# Designing an antibody against a Bacillaceae PTS protein

How can an antibody grip a surface crowded with charges? On this PTS system protein from Bacillaceae, the site mixes acidic side chains and lysines with exposed backbone and a few nonpolar patches. Polar groups that give up water on binding need suitable partners in return.

Target, possibly a single domain: MKNILLACSSGMSTSLLVTKMEEVAKEQGIEVNIWAVGQDKAQTEMEKADVLLIGPQMRFMKKKFEKMASEYNLPLDVIDPVAYGRVDGKAVLNKALELIGD

Starting antibody Fv: VH: EVQLQQSGPGLVKPSQTLSLTCAISGDSINKATVNWNWIRQSPSRGLEWLGRTYYSSDWDNDYAVSVKSRITINPDTSKNQFSLQLNSVTPEDTAVYYCARKGRSRKPGTGSRAFGVWGQGTMVTVSS VL: QAVVTQPASVSGSPGQSITISCTGTSSDVGSMNYVSWYQQHPGKAPKLIIYEASKRLSGISYRFSGSKSGNTASLTISGLQAEDEANYYCSSLPGSGSFGGGTKVTVL

Folding the sequences together gives this model.
Amino acid sequence: MKNILLACSSGMSTSLLVTKMEEVAKEQGIEVNIWAVGQDKAQTEMEKADVLLIGPQMRFMKKKFEKMASEYNLPLDVIDPVAYGRVDGKAVLNKALELIGD
Amino acid sequence: EVQLQQSGPGLVKPSQTLSLTCAISGDSINKATVNWNWIRQSPSRGLEWLGRTYYSSDWDNDYAVSVKSRITINPDTSKNQFSLQLNSVTPEDTAVYYCARKGRSRKPGTGSRAFGVWGQGTMVTVSS
Amino acid sequence: QAVVTQPASVSGSPGQSITISCTGTSSDVGSMNYVSWYQQHPGKAPKLIIYEASKRLSGISYRFSGSKSGNTASLTISGLQAEDEANYYCSSLPGSGSFGGGTKVTVL
Repeated sequence: MKNILLACSSGMSTSLLVTKMEEVAKEQGIEVNIWAVGQDKAQTEMEKADVLLIGPQMRFMKKKFEKMASEYNLPLDVIDPVAYGRVDGKAVLNKALELIGD
Repeated sequence: EVQLQQSGPGLVKPSQTLSLTCAISGDSINKATVNWNWIRQSPSRGLEWLGRTYYSSDWDNDYAVSVKSRITINPDTSKNQFSLQLNSVTPEDTAVYYCARKGRSRKPGTGSRAFGVWGQGTMVTVSS
Repeated sequence: QAVVTQPASVSGSPGQSITISCTGTSSDVGSMNYVSWYQQHPGKAPKLIIYEASKRLSGISYRFSGSKSGNTASLTISGLQAEDEANYYCSSLPGSGSFGGGTKVTVL
């Protein structure tokens, strides 16, 4: 089970992105748990995550999240804005898996 | 097997800079799931975390408030090492200094999110 | 200041069990999910023995066990042996690597 946390606003675009990522994971036989939280909850949810992906609209938070994440050794990055806008679940999932490494 | 080997002088005069190096073998310094720490120990203060360097999208640092104005930790990716510089030292900085690796892993028994590998320690005395 | 506190010393006889507490000093450590325990013999670097409250590092004897309840984590050493005489430190996340003050274990 790979736990993927998104820090972005909940809404139709975010919900669709999560759905697309889950569809790709199912096709690849990868068990994932993907959830999205707003800025206020990201810090408390980090301990549960294997990777943090930051929505493009929250890019200004990247350094603050990196400092928090360093305590949990949590890899993170900002979601590519093009992939986010196209709702490209494969690209976003692949980036998450790459950051997790293993 | 990951190992940390420390080097640097054990005697430093007051007001000067304490400088130590930690060499890493068996692991790469530039992994996003690992951070590299300096911790010191004295009879009066016990174990005291000083700071870390880590790589995410670029290299950055996190320093303990107590030393933030005087400390620098630098990675050297070409040598697979990281260093400690502590400026303007006083006798209160006398301690055994350790480097330590903190990593994240989902594999059982690997010591995830804890200081799993320590250097051998360097006794640093600050005295005239 | 320390985010967690430990007793200064604990003693026991060979073959007995002892327990060392690690208690959060604020609400920040109330979960204790990421407590780690370190053993340190004189002149040696600390050695990780327990991580994530209750998980043993590979190669660590089953005589060492960790647990948590509320804002307190505990390290239990069963079948106490002379070689267990050492200082023991806890550390909890979050807290930027704050360590407890250490507990000296004496084997009588």

Numbering is sequential along each chain. Antibody residues are marked heavy or light, and all others belong to the target. Every structure and every change in binding here is computed, not measured. Each mutant is compared with the parent sequence, the best design so far.

## Heavy R52P, S57P and R106T

What do two prolines in CDR-H2 and a threonine in CDR-H3 do?

Prediction: The modelled interface deteriorates, so the parent sequence stays. Heavy R106T loses a salt bridge to D102, and heavy S57P a hydrogen bond to K62. Heavy R52P removes only glancing contacts. The lost polar pairs may both matter.

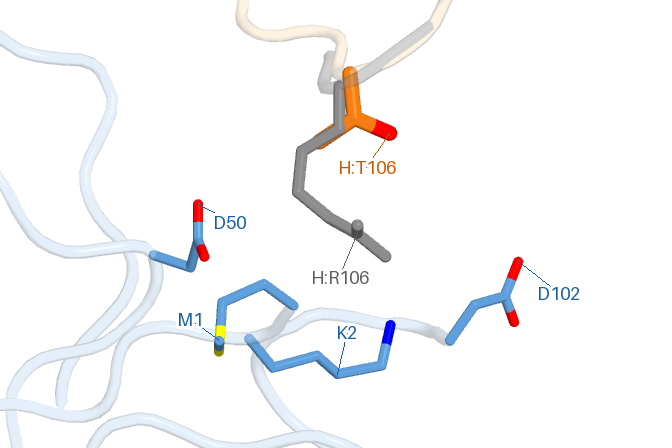
Heavy R106T near M1, K2, D50 and D102, with the old side chain gray, the new one orange and target residues blue. Only one of the repeated predictions is pictured each time, with dashes for its possible hydrogen bonds; the text counts only contacts that most of the models share.

## Heavy R52H and R113I, light Y34R

How does the antibody fare with two arginines removed and another introduced?

Prediction: The mutant is expected to be a much weaker binder and is dropped. In the parent sequence, heavy R113 and light Y34 both hydrogen-bond to the E47 backbone and lie against Y72. The mutant has no reliable placement, so its contacts are unknown.

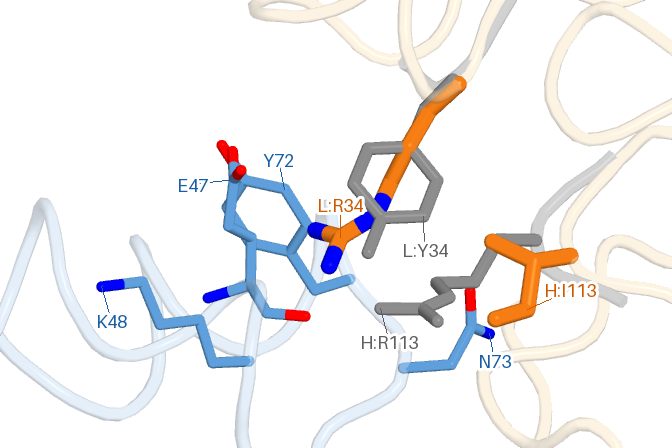
Heavy R113I and light Y34R, laid onto the parent pose near E47, K48, Y72 and N73.

## Heavy Y54W, R106N and R113H

What follows from a larger ring in CDR-H2 and two shorter side chains in CDR-H3?

Prediction: Predicted affinity is lower, and the mutations are discarded. Heavy W54 keeps contact with S70 but not E66, while heavy N106 loses the D102 salt bridge. Heavy H113 hydrogen-bonds to the backbone of Y72 instead of E47. Losing the arginines' charge and reach may contribute.

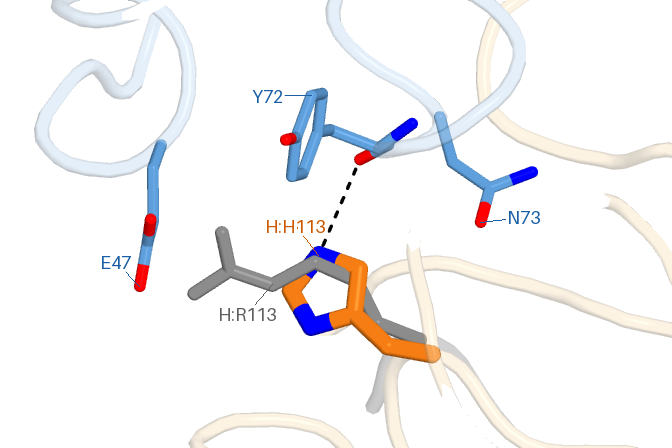
Heavy R113H beside E47, Y72 and N73.

## Heavy T33V, Y54F and G103S

What happens when CDR-H1 and CDR-H2 each lose a hydroxyl and CDR-H3 gains one?

Prediction: The combination is computed to be favorable and becomes the parent sequence. Heavy V33 keeps its backbone hydrogen bond to N73 and extends packing from P75 to N73 and L74. Heavy F54 rests on K67 and S70 rather than E66 and S70, while heavy S103 still only grazes N73. Better nonpolar packing plausibly outweighs polar contacts lost elsewhere, though no mutation is isolated.

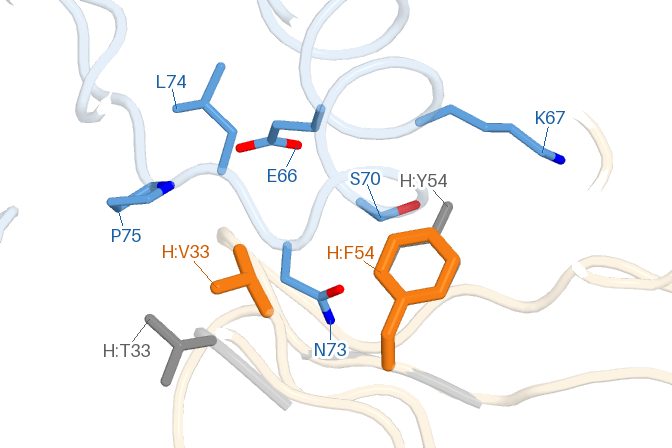
Heavy T33V and Y54F near E66, K67, S70, N73, L74 and P75, with the old binder laid onto the new pose.

## Heavy S103N, light G30N and P94Y

What is the effect of enlarging residues in CDR-H3, CDR-L1 and CDR-L3?

Prediction: The modelled interface deteriorates sharply, leaving the parent sequence in place. The original residues make little or no target contact, and the mutant's binding position is uncertain, so contacts offer no explanation. Replacing a glycine and a proline might disturb loop shape.

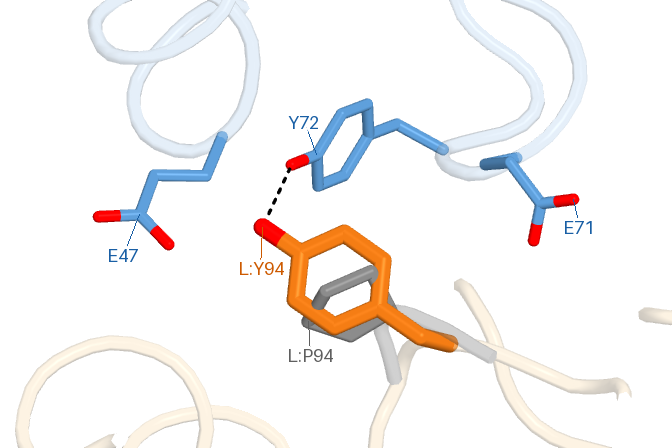
Light P94Y near E47, E71 and Y72.

## Heavy R113W, light Y34N and G95V

How do tryptophan, asparagine and valine perform in CDR-H3, CDR-L1 and CDR-L3?

Prediction: A weaker binder is expected, and it is set aside. Heavy W113 retains a hydrogen bond to the Y72 backbone but loses one to A49. Light N34 hydrogen-bonds to E47 without packing against it. Light V95 loses the backbone hydrogen bond to E71, perhaps because valine restricts the loop more than glycine.

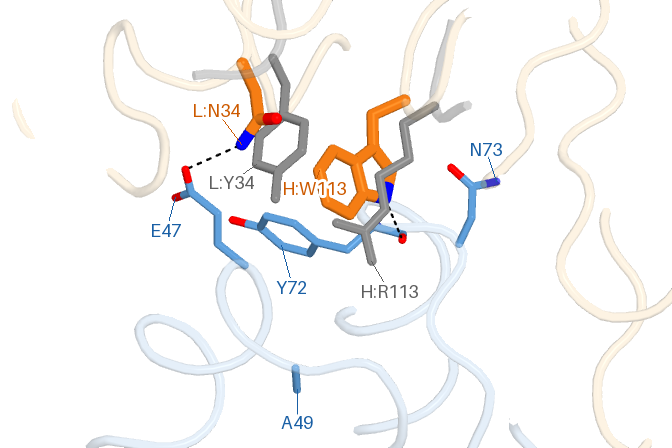
Heavy R113W and light Y34N among E47, A49, Y72 and N73.

## Heavy R52G and R106I, light L93H

What if two arginines become nonpolar and a CDR-L3 leucine becomes histidine?

Prediction: Predicted affinity is far lower, so nothing carries forward. Heavy R52, which hydrogen-bonds to S70 in the current parent sequence, gives way to a glycine with no lasting contact. Heavy I106 touches D50 and D102 but cannot replace arginine's salt bridges, probably leaving these acids poorly compensated. Light L93H shifts contact from Y72 to E71.

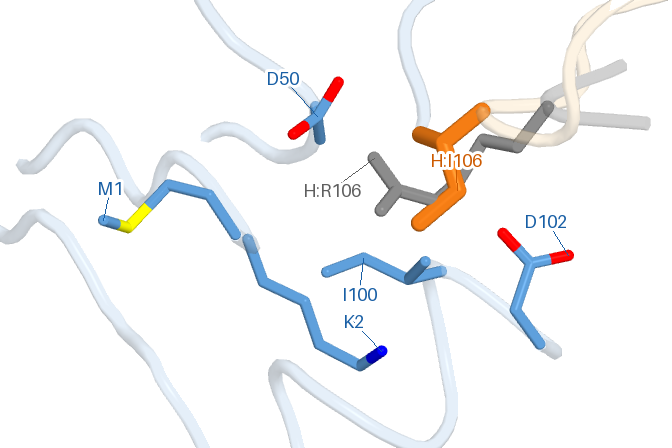
Heavy R106I near M1, K2, D50, I100 and D102.

## Heavy D58E

Does lengthening a CDR-H2 acid by one carbon matter?

Prediction: Predicted affinity is essentially unchanged, and heavy D58 stays. Both acids form a salt bridge with K63. Glutamate avoids the close approach to like-charged E66, with no evident benefit.

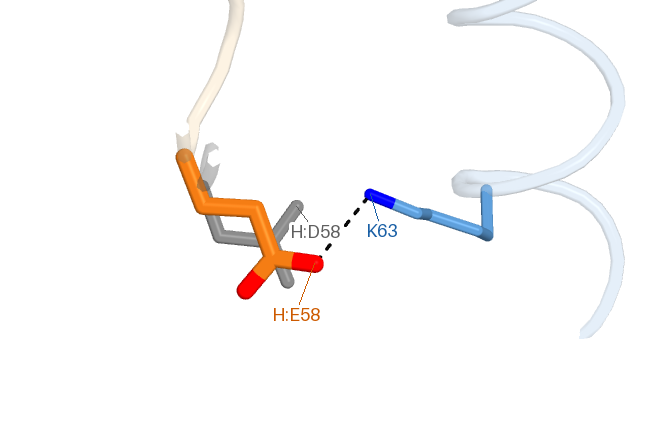
Heavy D58E beside K63.

## Heavy D60S, light L93N and G95F

What comes of removing a CDR-H2 charge while redistributing bulk in CDR-L3?

Prediction: This set is computed to be strongly unfavorable and is rejected. In the parent sequence, light L93 packs against Y72, the light G95 backbone bonds to E71, and heavy D60 only skims K63 and K67. Phenylalanine might crowd the loop, but the mutant's pose is too uncertain to tell.

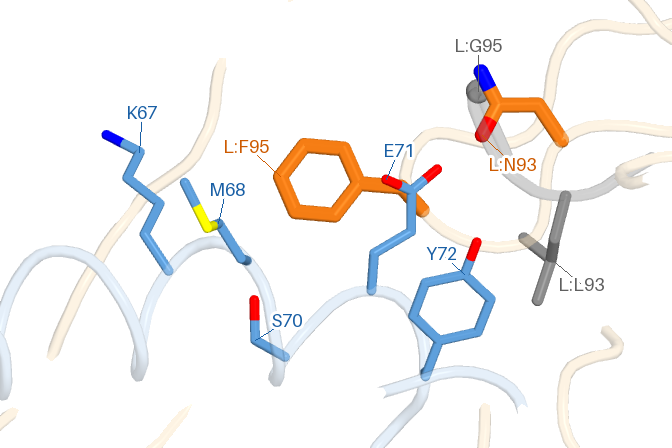
Light G95F and L93N, laid onto the parent pose near K67, M68, S70, E71 and Y72.

## Heavy S56G and R104M, light S96G

How does exchanging two serines for glycine and an arginine for methionine affect binding?

Prediction: Much weaker binding is expected, and the parent sequence stands. Methionine cannot reproduce heavy R104's salt bridge with D50, nor glycine the hydroxyl of heavy S56, which hydrogen-bonds to E66. Light S96 bonds to E71 through its backbone. With no dependable mutant pose, the cause remains open.

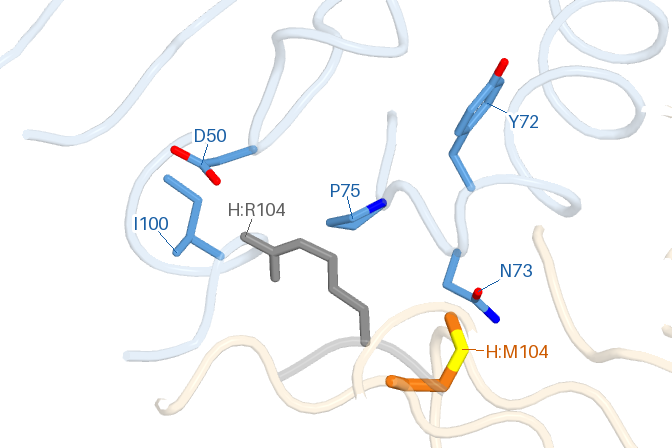
Heavy R104M, laid onto the parent pose near D50, Y72, N73, P75 and I100.

## Heavy F54S and D60L, light V35I

What happens when CDR-H2 trades a ring for serine and an acid for leucine, alongside a conservative CDR-L1 mutation?

Prediction: The modelled interface deteriorates greatly, and the mutant is discarded. Heavy S54 merely brushes S70, where phenylalanine covers both K67 and S70. Heavy L60 puts a nonpolar group against charged E66. Both could be costly, while light position 35 has no steady contact either way.

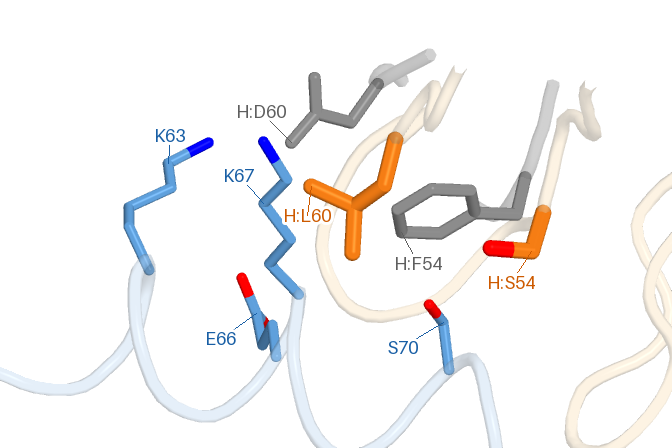
Heavy D60L and F54S near K63, E66, K67 and S70.

## Heavy S57Y, D60S and N61A

How does CDR-H2 respond to three mutations at once?

Prediction: Predicted affinity falls steeply, so the parent sequence is retained. The pose shifts, and heavy Y57 meets D77 in place of serine's hydrogen bond to E66. Heavy N61A loses a backbone bond to K67, heavy S60 makes only faint contacts, and the heavy D58 salt bridge to K63 disappears. Tyrosine's bulk may displace the loop.

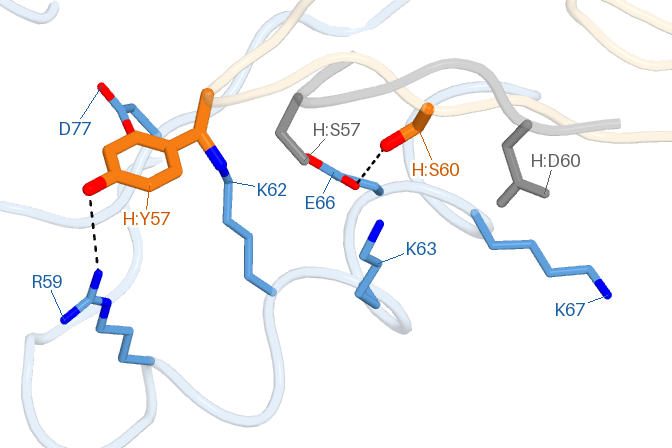
Heavy S57Y and D60S near R59, K62, K63, E66, K67 and D77.

## Heavy V33G, light Y34F and A53V

What results from trimming CDR-H1 and CDR-L1 while enlarging a CDR-L2 residue?

Prediction: Together they are computed to be unfavorable and are not kept. Heavy G33 preserves the backbone bond to N73 but loses valine's packing on N73, L74 and P75, a plausible cost. Light F34 trades a hydrogen bond to E47 for contact with Y72. Light V53 has no stable target contact.

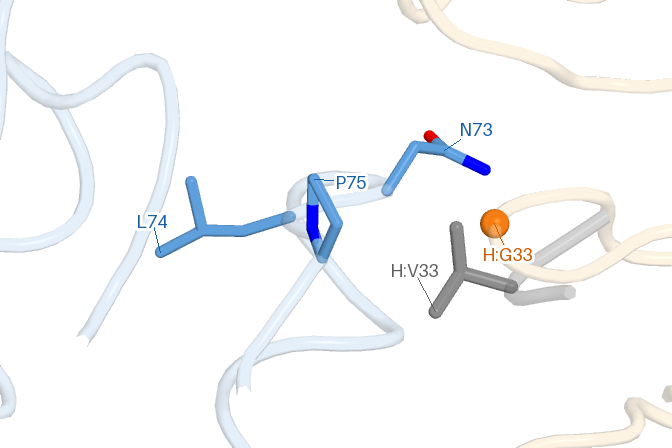
Heavy V33G beside N73, L74 and P75.

## Light Y34F

What does this CDR-L1 mutation do alone?

Prediction: The modelled interface improves, giving a new parent sequence. Phenylalanine gives up the hydrogen bond to the E47 backbone but packs against both E47 and Y72, suggesting that packing matters more here than the hydroxyl. The previous mutant's loss therefore probably comes from its other mutations.

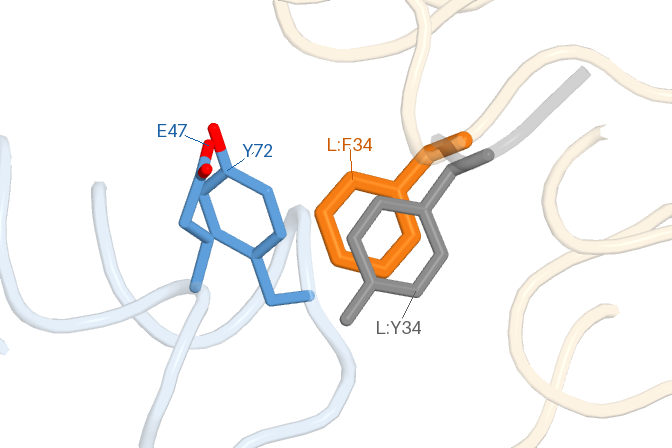
Light Y34F beside E47 and Y72.

## Heavy R104G

What is the effect of removing this one CDR-H3 side chain?

Prediction: The mutant is expected to be a weaker binder, so arginine stays. Glycine loses the D50 salt bridge, hydrogen bonds to the A49 and Y72 backbones, and packing on N73. Heavy R106 picks up a bond to A49, apparently too little to compensate.

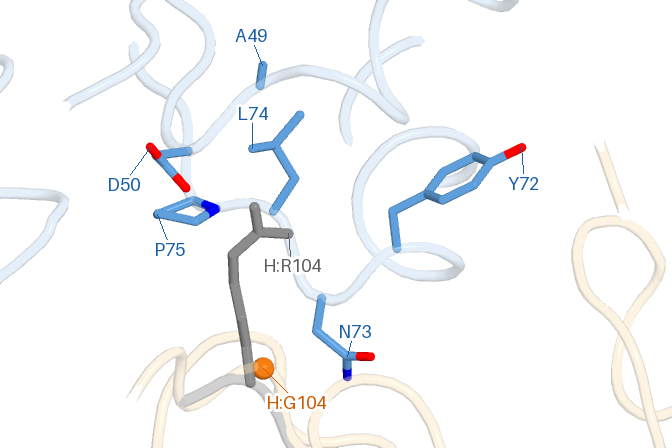
Heavy R104G near A49, D50, Y72, N73, L74 and P75.

## Heavy F54M, S103Q and R104F

How do methionine in CDR-H2 and glutamine and phenylalanine in CDR-H3 fare?

Prediction: Predicted affinity is much lower, and the mutant is dropped. Heavy F104 packs against D50 and N73 but supplies neither charge nor side-chain hydrogen bonds, so bulk seems a poor substitute for arginine. Heavy M54 and Q103 keep similar contacts, although heavy R52 loses its hold on S70.

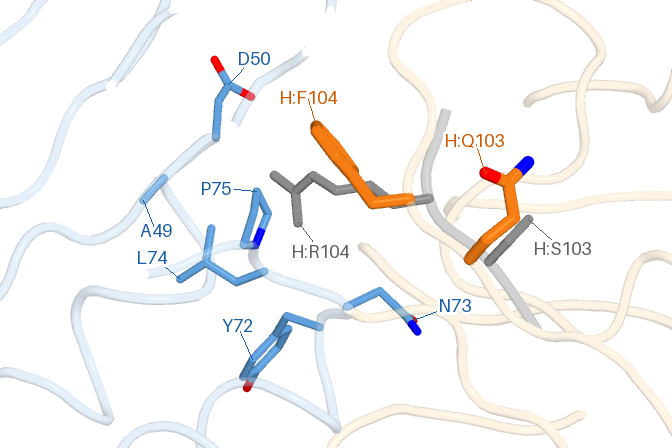
Heavy R104F and S103Q near A49, D50, Y72, N73, L74 and P75.

## Light G30R, F34L and S96K

What happens when the light chain gains two positive charges and swaps a ring for leucine?

Prediction: The mutations are computed to be favorable and enter the parent sequence. Light L34 preserves packing on E47 and Y72, light K96 keeps the backbone bond to E71, and light R30 just reaches T44 and E47. Added positive charge may complement this acidic region, but no new salt bridge appears, and the contacts do not settle the cause.

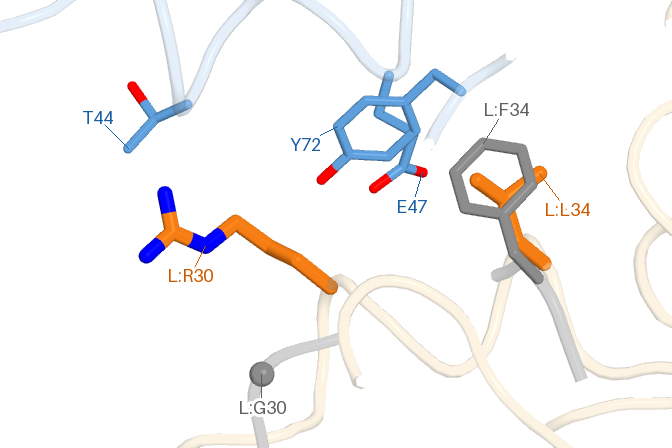
Light F34L and G30R near T44, E47 and Y72.

## What this target wants from a binder

The best design carries heavy T33V, Y54F and G103S with light G30R, Y34L and S96K. Its interface is confidently modelled, and its predicted affinity is far higher than at the start.

Final sequence: VH: EVQLQQSGPGLVKPSQTLSLTCAISGDSINKAVVNWNWIRQSPSRGLEWLGRTFYSSDWDNDYAVSVKSRITINPDTSKNQFSLQLNSVTPEDTAVYYCARKSRSRKPGTGSRAFGVWGQGTMVTVSS VL: QAVVTQPASVSGSPGQSITISCTGTSSDVRSMNLVSWYQQHPGKAPKLIIYEASKRLSGISYRFSGSKSGNTASLTISGLQAEDEANYYCSSLPGKGSFGGGTKVTVL

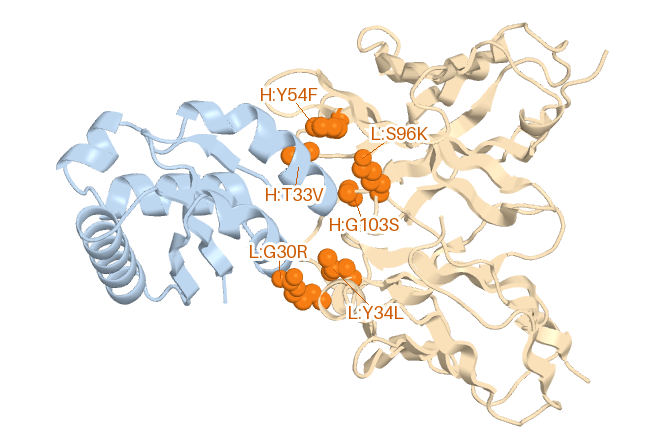
The final complex, with the target pale blue, the binder pale orange and side chains that differ from the start as orange spheres.

The predictions favor long, positive side chains around E47, D50 and D102. Heavy R104, which pairs with D50 and bonds to exposed backbone, has the most direct support. Heavy R106, R113 and R52, the last facing S70, also appear worth keeping, though they are only tested in combinations.

Nonpolar packing is favored from light 34 onto E47 and Y72, using phenylalanine or leucine. With less certainty, the same holds for heavy V33 at N73 and heavy F54 at K67 and S70. Along that helix, the models retain small serines at heavy 56 and 57 and accept either acid at heavy 58 opposite K63. Heavy K102 and the backbones of light 95 and 96 anchor E71.

The predictions argue against stripping charge from the arginines, shrinking heavy 33 or 54 to tiny residues, and adding bulk at heavy 57 or light 94 and 95. Apart from heavy R104, these cautions rest on grouped mutations.